The target was UPF0122 protein TR13x_02585 from Bacillota, or possibly one domain of it.

Target sequence: MFEKAVKMGLLFDFYGKLLSDRQYTIIEMYYIHDLSLSEIGEQLNISRQGVHDILKRAEKRLLNYEEKLGLVEKFLKDKDKIKIILKRLNLIKNDLKLGRLEDINSYVIDIENIALDILDNDQEVK

Starting minibinder sequence: MSIEERIIFRLLLARVLWIARKNGVGPEVLRAIRASGGNPREALQTAIVKLLALELEDDARRRRRRRRRR

The two are predicted to dock like this:
Amino acid sequence: MFEKAVKMGLLFDFYGKLLSDRQYTIIEMYYIHDLSLSEIGEQLNISRQGVHDILKRAEKRLLNYEEKLGLVEKFLKDKDKIKIILKRLNLIKNDLKLGRLEDINSYVIDIENIALDILDNDQEVK
Amino acid sequence: MSIEERIIFRLLLARVLWIARKNGVGPEVLRAIRASGGNPREALQTAIVKLLALELEDDARRRRRRRRRR
Repeated sequence: MFEKAVKMGLLFDFYGKLLSDRQYTIIEMYYIHDLSLSEIGEQLNISRQGVHDILKRAEKRLLNYEEKLGLVEKFLKDKDKIKIILKRLNLIKNDLKLGRLEDINSYVIDIENIALDILDNDQEVK
Repeated sequence: MSIEERIIFRLLLARVLWIARKNGVGPEVLRAIRASGGNPREALQTAIVKLLALELEDDARRRRRRRRRR
């Protein structure tokens, strides 16, 4: 779907506080600060393999939280839809300033349909 | 934080609260959010942490009850 580093950054934004302090630090150093495994090992006084093992466990935990809650997936989908709603609202505001009414109803219908799609439960776990 | 982000984080918060209510921990998660006093991003983070902490406690209790019955 998108690059692993971008996906891990979003997972870290949502779920990072649930990691142990060591896992949090290593994910942050690797994915946010772009340090190599060797550089992280030097800073934390652990072997490169030790860093790798901790990193992989942290990644798995972040993915497991997303499996339970689905918030990164929902964030990405809702973000695109909200952007469209806001664009349609701006078109309405601009057309009203200009006295142009011919397209306003279609913008309102688009907003309504997108809002109903956001409220659809197809992405939620029951 | 942009207006778009405020809306999105409030929608995500509503989902977390919905999940919390389904799991019988709605009041606990809501109290944690109110105590945080933060913007929508901070409120969401607090809700996620509280919900999953309570879920882990519930799993541990279920495992202890199963061992006693065995």

All structures and binding effects described here were computational predictions, and none came from experimental measurement.

## Mutant 1: L52I

The starting design was the first template, the best design so far against which a mutant was compared. L52I changed a leucine in binder helix 3 that rested against target L18, Y65 and L69.

Predicted binding was stronger, and the mutant became the template. I52 kept target L18 and Y65 but no longer reached L69. Its branched shape may have suited this hydrophobic patch, though the contacts alone did not explain the gain.

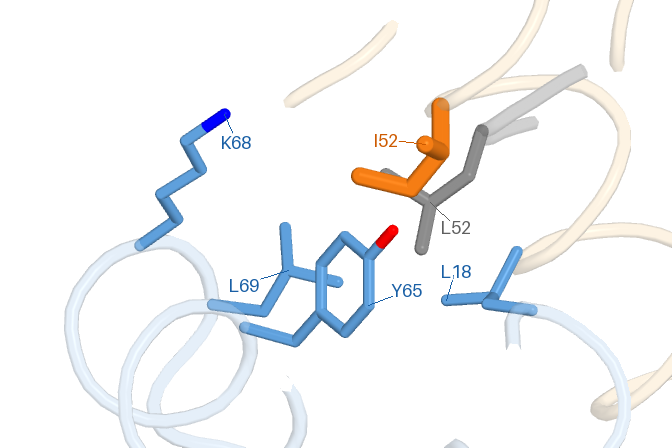
L52I beside target L18, Y65, K68 and L69, with the old side chain in gray, the new one in orange and target residues in blue. Each close-up shows one of several predicted models, with close polar atoms joined by dashes; a bond that most other predictions lack is treated as absent in the text.

## Mutant 2: A14S, R15K, L17Y, I48V

In binder helix 1, A14 and L17 had no lasting contact with the target, while R15 lay along target L71 and the like-charged K74 and hydrogen-bonded to the N121 backbone. I48, in helix 3, touched target Y15, L18 and L71.

Predicted binding was much weaker, so the template stayed. K15 lost the hydrogen bond, the smaller V48 reached only target Y15, and binder Q45 lost its bond to the target F14 backbone. S14 and Y17 stayed clear of the target. The losses at positions 15 and 48 were plausible causes but could not be separated.

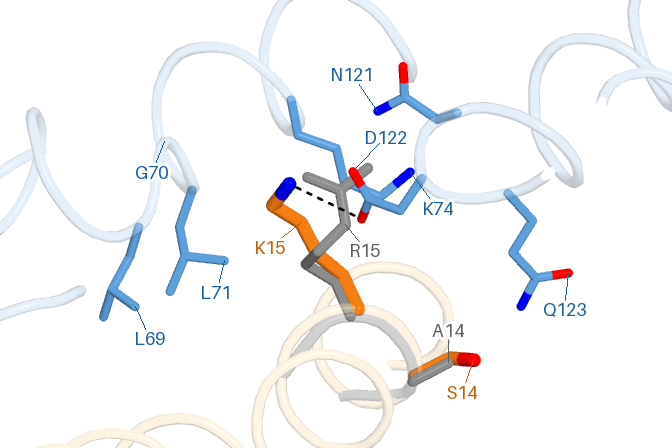
R15K and A14S, with target L69, G70, L71, K74 and N121 to Q123.

## Mutant 3: W18R, L30E

Neither W18 in binder helix 1 nor L30 in helix 2 held a consistent contact with the target in this template.

The pair strengthened predicted binding, and both changes were carried forward. R18 formed a salt bridge with target D122, while E30 remained away from the target. Elsewhere, binder R15 bonded to the target L69 backbone, binder R41 paired with target D13, and binder I8 reached target I82. A positive charge beside D122 was an appealing explanation, although W18R was not tested alone.

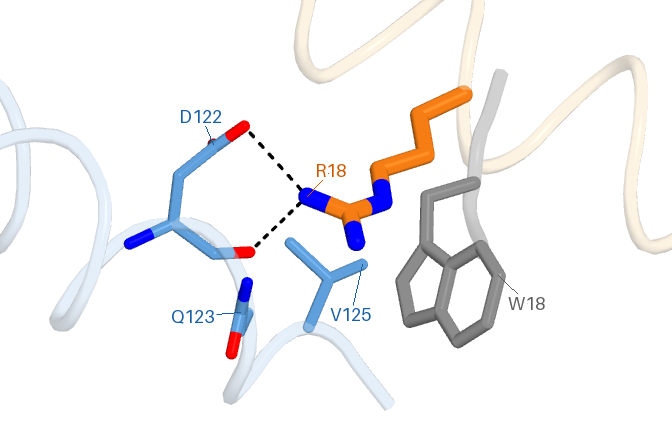
W18R with target D122, Q123 and V125.

## Mutant 4: R15N

Binder R15 now hydrogen-bonded to the target L69 backbone, formed a salt bridge with D122, and lay against G70, L71, K74 and V125.

This single change made predicted binding far weaker and was dropped. N15 only grazed target L71, K74 and D122. Binder R18 also lost its salt bridge, and binder L12 and I19 slipped off target L71 and L69, respectively. Asparagine, short and neutral, probably could not replace a long side chain that lay across hydrophobic surface and ended in a charged hydrogen-bond donor.

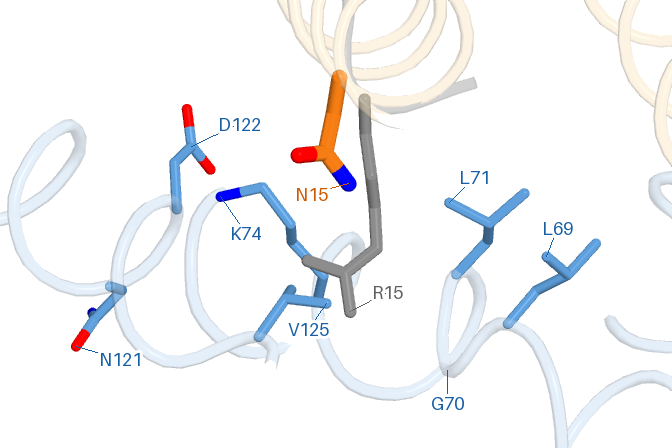
R15N with target L69, G70, L71, K74, N121, D122 and V125.

## Mutant 5: I8L

I8, in binder helix 1, sat against target F75, K79 and I82.

Predicted binding was about the same, and the template kept its isoleucine. L8 held the same partners and added target D78, which binder L11 also reached. The site appeared to accept either shape of medium-sized aliphatic side chain.

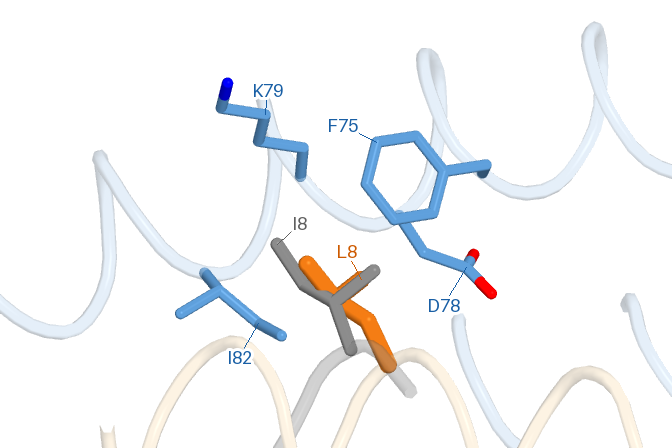
I8L with target F75, D78, K79 and I82.

## Mutant 6: I3L, I8L, K22A, R41Y

In binder helix 1, I3 only brushed target L86, I8 touched F75, K79 and I82, and K22 grazed V125 and K126. R41, in helix 3, formed a salt bridge with target D13.

Stronger predicted binding made this mutant the template, with all four changes. L3 settled against target L86, L8 added D78, and A22 made no regular contact. Y41 replaced the salt bridge with a hydrogen bond to the target D13 backbone. Since I8L alone had been neutral, the gain may have come from better hydrophobic contact with L86, the new bond, or removal of a positive charge near target K126.

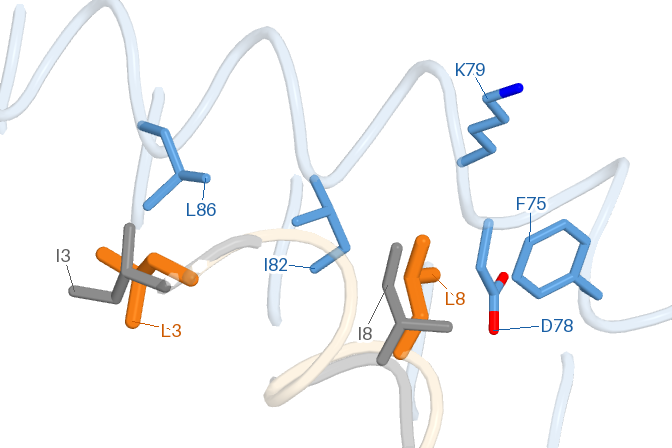
I8L and I3L, with target F75, D78, K79, I82 and L86.

## Mutant 7: E4Y, V16M

Both changes fell in binder helix 1, where E4 leaned on target K83 and V16 touched target L71.

Predicted binding became much weaker, and neither change was kept. Y4 found no stable partner, and binder I7 came away from target I82, although M16 reached target L69 as well as L71. Losing an acidic residue near a lysine may have hurt, or the longer methionine may have shifted the helix.

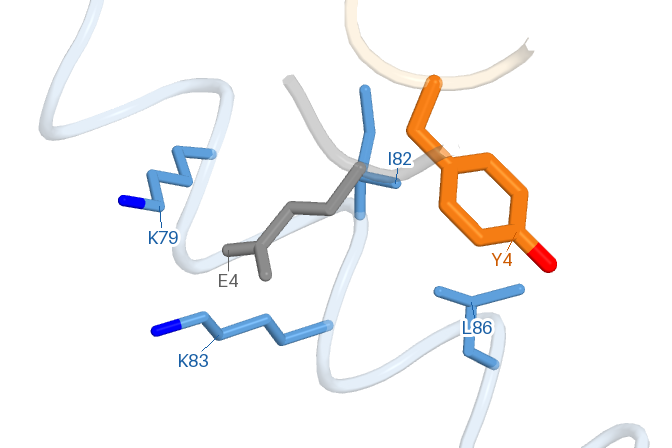
E4Y with target K79, I82, K83 and L86.

## Mutant 8: F9N, E28R

F9, in binder helix 1, rested on target F14. E28, in helix 2, lay outside the interface.

The mutant was set aside with weaker predicted binding. Neither N9 nor R28 engaged the target. Binder Y41 lost its bond to the target D13 backbone, while binder I52 gained target L69. Removal of the aromatic contact was the more direct explanation, though the charge reversal might also have contributed.

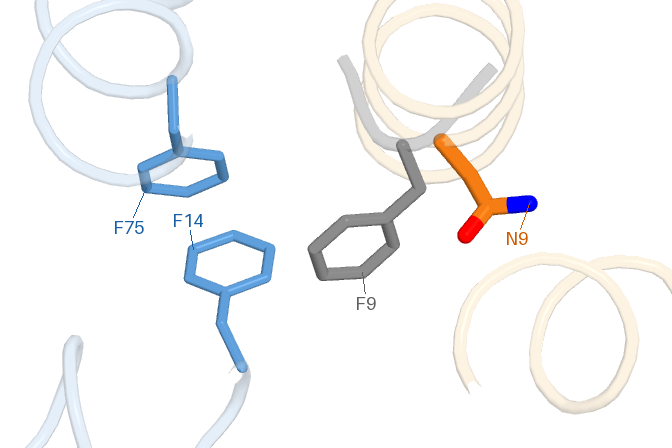
F9N with target F14 and F75.

## Mutant 9: F9N

This mutant carried F9N alone, again replacing the binder ring that lay against target F14.

Predicted binding was weaker here too, and F9 stayed. N9 lost touch with the target, and no other contacts changed. E28R was therefore not needed for a loss. A small polar amide probably could not cover target F14 as a hydrophobic ring did.

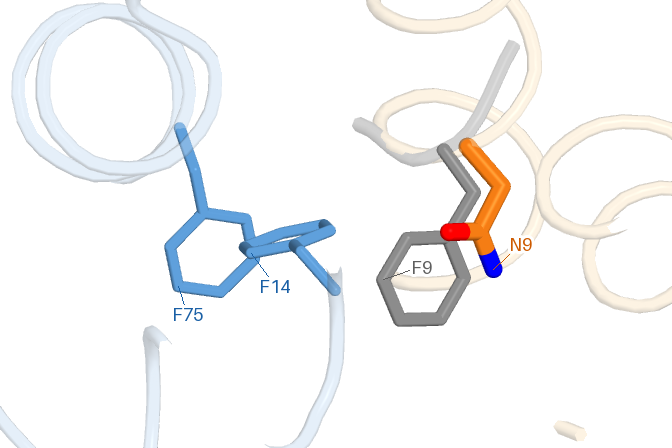
F9N as a single change, with target F14 and F75.

## Mutant 10: E4D, L11E

Binder E4 touched target K83, and L11, further along helix 1, nestled against target I82 and I118.

Predicted binding was far weaker, leaving the template in place. The binder could not be docked with confidence, so its new contacts were unknown. L11E would have put a charge against hydrophobic side chains and near the acidic target D78. That seemed harsher than shortening E4, but the two effects were not separated.

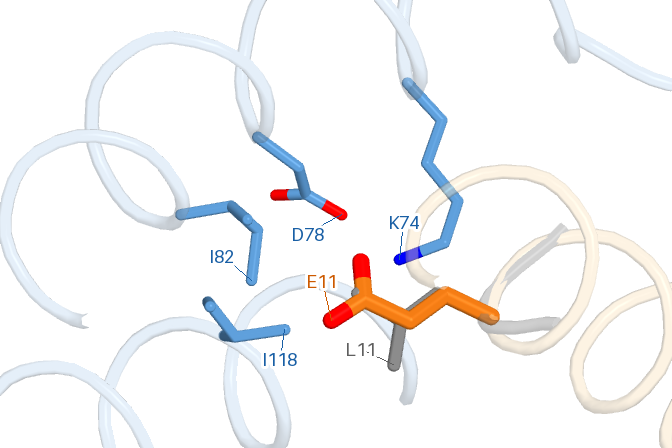
L11E laid onto the earlier design's pose, with target K74, D78, I82 and I118.

## Mutant 11: L11W, L12W, L44F, I48V

In binder helix 1, L11 touched target I82 and I118, and L12 sat among F14, L71, K74 and F75. In helix 3, L44 met target F14, and I48 met L18 and L71.

The combination greatly weakened predicted binding and was discarded. No reliable binding arrangement emerged. Replacing three leucines with bulky rings may have overcrowded the interface, while the smaller V48 may have left a gap.

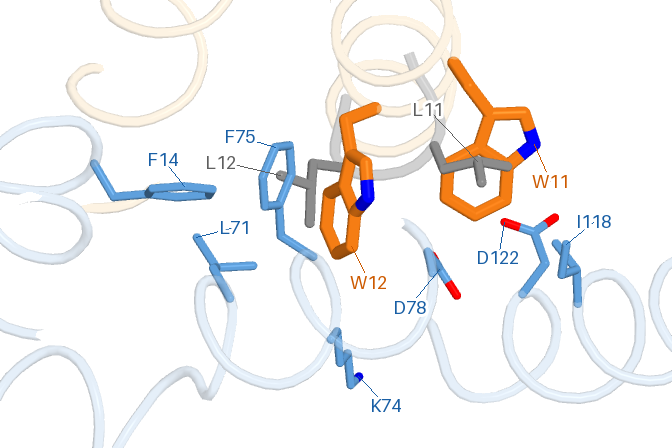
L12W and L11W, with target F14, L71, K74, F75, D78, I118 and D122.

## Mutant 12: L8I, T46V

Binder L8 lay against target F75, D78, K79 and I82. T46, in helix 3, had no regular target partner.

Predicted binding was essentially unchanged, as was the template. I8 kept all but target K79, and V46 stayed off the interface. Binder R18 lay less closely against target D122 but kept the salt bridge. As in mutant 5, leucine and isoleucine appeared interchangeable at position 8.

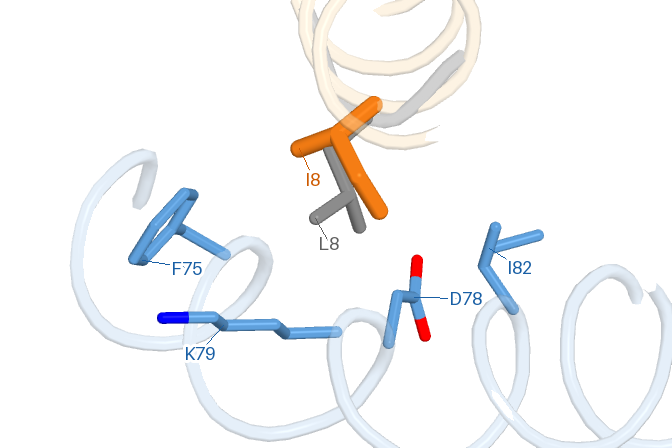
L8I with target F75, D78, K79 and I82.

## Mutant 13: E4K, R18Y

Binder E4 rested against target K83, while R18 lay against target D122 and formed a salt bridge with it.

Much weaker predicted binding ruled out this pair. K4 touched target I82 instead of K83, binder I7 lost I82, and Y18 moved to target Q123 with no salt bridge. Both changes plausibly spoiled the charge match, one by putting lysine near a target lysine and the other by taking a positive partner from D122.

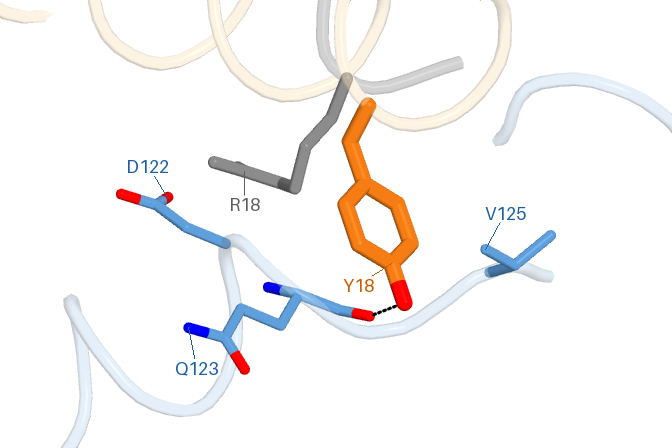
R18Y with target D122, Q123 and V125.

## Mutant 14: L3S, L8I

Near the start of binder helix 1, L3 covered target L86, and L8 touched F75, D78, K79 and I82.

Predicted binding was weaker, and both leucines were retained. S3 did not reach the target, and I8 lost target D78. Binder E4 shifted from target K83 to I82, which binder I7 no longer touched. Because position 8 had tolerated isoleucine before, the likelier cause was the small, polar serine leaving L86 uncovered.

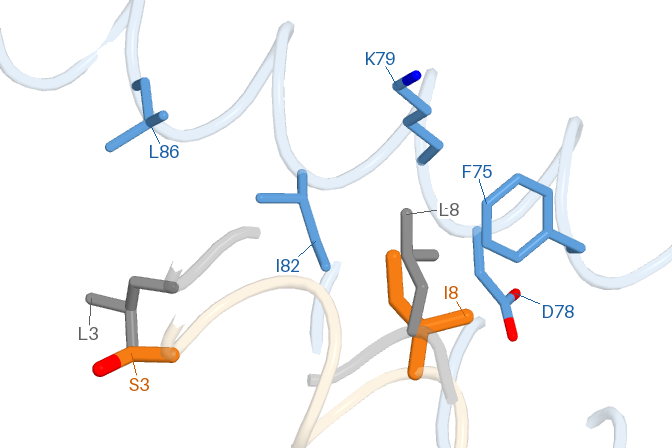
L8I and L3S, with target F75, D78, K79, I82 and L86.

## Mutant 15: R15K, Y41R

Binder R15 hydrogen-bonded to the target L69 backbone and lay along L71 and K74. Binder Y41 bonded to the target D13 backbone.

The mutant showed far weaker predicted binding and was not adopted. Its position on the target was too uncertain to assign contacts. Arginine at position 41 had been compatible with earlier templates, which cast suspicion on R15K. Lysine kept the charge but lacked arginine's broad hydrogen-bonding group. Undoing R41Y could have added to the loss.

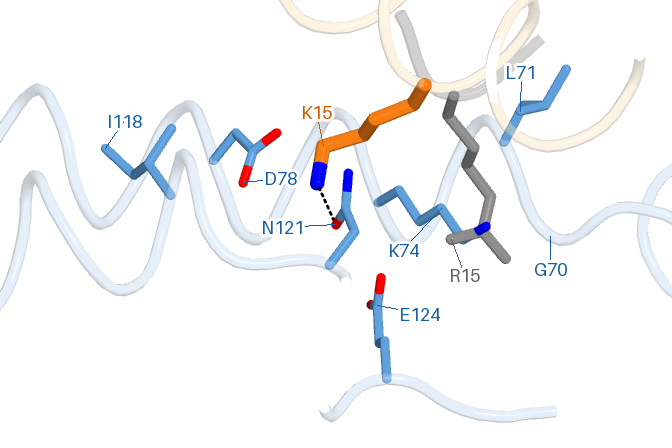
R15K with target G70, L71, K74, D78, I118, N121 and E124.

## Mutant 16: A14E

A14 lay in binder helix 1 and did not engage the target.

There was no appreciable change in predicted binding, and the template kept alanine. E14 did not engage the target either. The position probably faced away from the interface, leaving room for a larger, charged side chain.

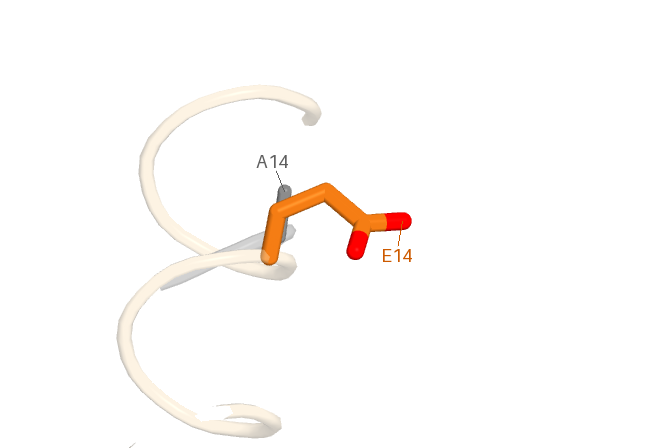
A14E, with no target residue close enough to be drawn.

## Mutant 17: L3T, L12I, R15I, I52Q

Binder L3 touched target L86, and L12 sat among F14, L71, K74 and F75. Binder R15 bonded to the target L69 backbone and lay along L71 and K74, while I52 met L18 and Y65.

Predicted binding was much weaker, and the template stood. The modelled complex was unreliable, so any explanation was tentative. T3 and Q52 brought polar groups to hydrophobic patches, I15 could not offer a side-chain hydrogen bond, and I12 altered the shape of a central contact.

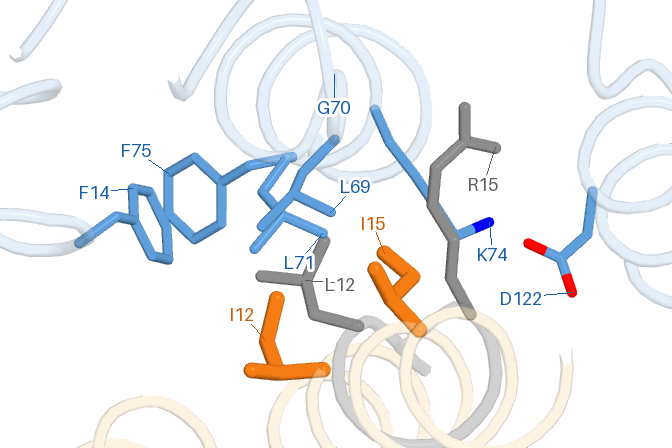
R15I and L12I laid onto the earlier design's pose, with target F14, L69, G70, L71, K74, F75 and D122.

## Mutant 18: L3F, E4D, L12F, R18Q

All four changes were in binder helix 1. L3 and E4 touched target L86 and K83, respectively, L12 fitted among F14, L71, K74 and F75, and R18 paired with D122.

Together they left predicted binding far weaker, and none was kept. Again the binder had no dependable placement. F12 may have been too bulky for its site, and neutral Q18 could not form a salt bridge, but no single change could be blamed.

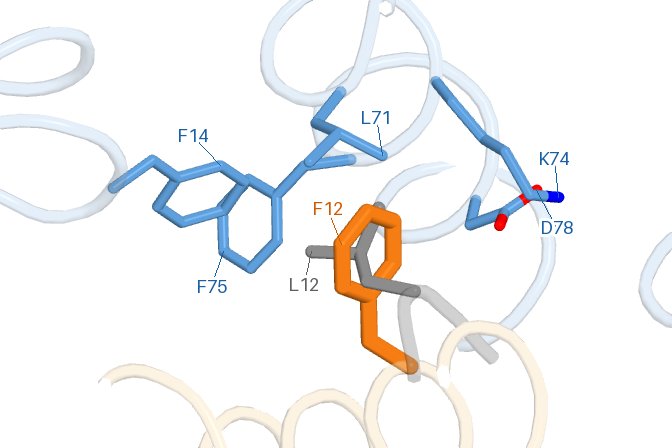
L12F with target F14, L71, K74, F75 and D78.

## Mutant 19: L3F, E4A, R15K, R18K

Binder L3 and E4 lay against target L86 and K83, respectively. Binder R15 bonded to the target L69 backbone and touched L71 and K74, and R18 formed its salt bridge with D122.

Predicted binding was weaker, so the template remained. F3 and A4 lost their partners, and binder I7 left target I82. K15 kept target L71 and K74 without the hydrogen bond, and K18 turned from D122 to bond with the Q123 backbone. Charge alone apparently did not reproduce the arginines' contacts. The loss was milder than in the other R15K mutants, suggesting that its size depended on the accompanying changes.

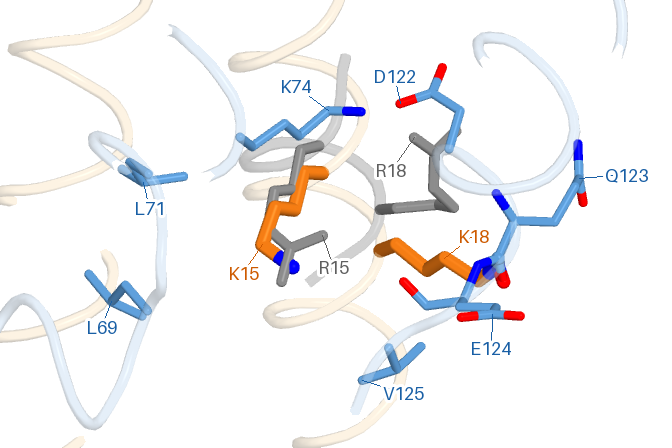
R15K and R18K, with target L69, L71, K74 and D122 to V125.

## Final design and the target's preferences

Mutant 6 was the best design overall, carrying I3L, I8L, W18R, K22A, L30E, R41Y and L52I. Its interface was modelled with confidence, and its predicted binding was far stronger than that of the starting design.

Final sequence: MSLEERILFRLLLARVLRIARANGVGPEVERAIRASGGNPYEALQTAIVKLIALELEDDARRRRRRRRRR

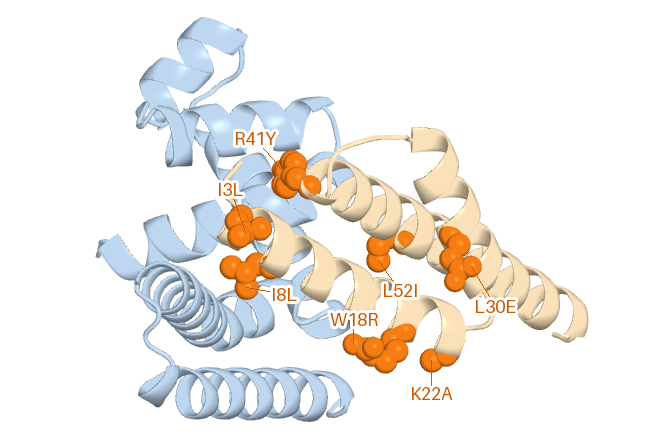
The final complex, with the target in pale blue, the binder in pale orange and side chains that differ from the start as orange spheres.

The predictions favored a hydrophobic face built from binder helices 1 and 3. Binder L3, I7, L8 and L11 covered the target surface formed by F75, I82, L86 and I118, while L12, V16 and I19 lay around target L69 and L71. Binder F9 and L44 met target F14, and I48, V49 and I52 gathered around target L18. Medium-sized aliphatic side chains suited most of these sites, with isoleucine preferred to leucine at 52, either accepted at 8, and phenylalanine preferred to asparagine at 9.

Among polar residues, the clearest predicted preference was for arginine at binder position 15, reaching the target L69 backbone. Arginine at 18 for target D122 and glutamate at 4 beside target K83 were also favored, though only on evidence from combined changes. Binder Y41 and Q45 bonded to the target backbone around D13 and F14, and binder E55 paired with target K68, but their individual value was not tested. Binder positions 14 and 46, off the interface, tolerated glutamate and valine, respectively.

The predictions argued most directly against asparagine at binder position 9 or 15. Combined changes also suggested avoiding lysine at 15, bulky rings at 11 and 12, a charge at 11, valine at 48, small polar residues at 3, and loss of the charge match at 4 and 18.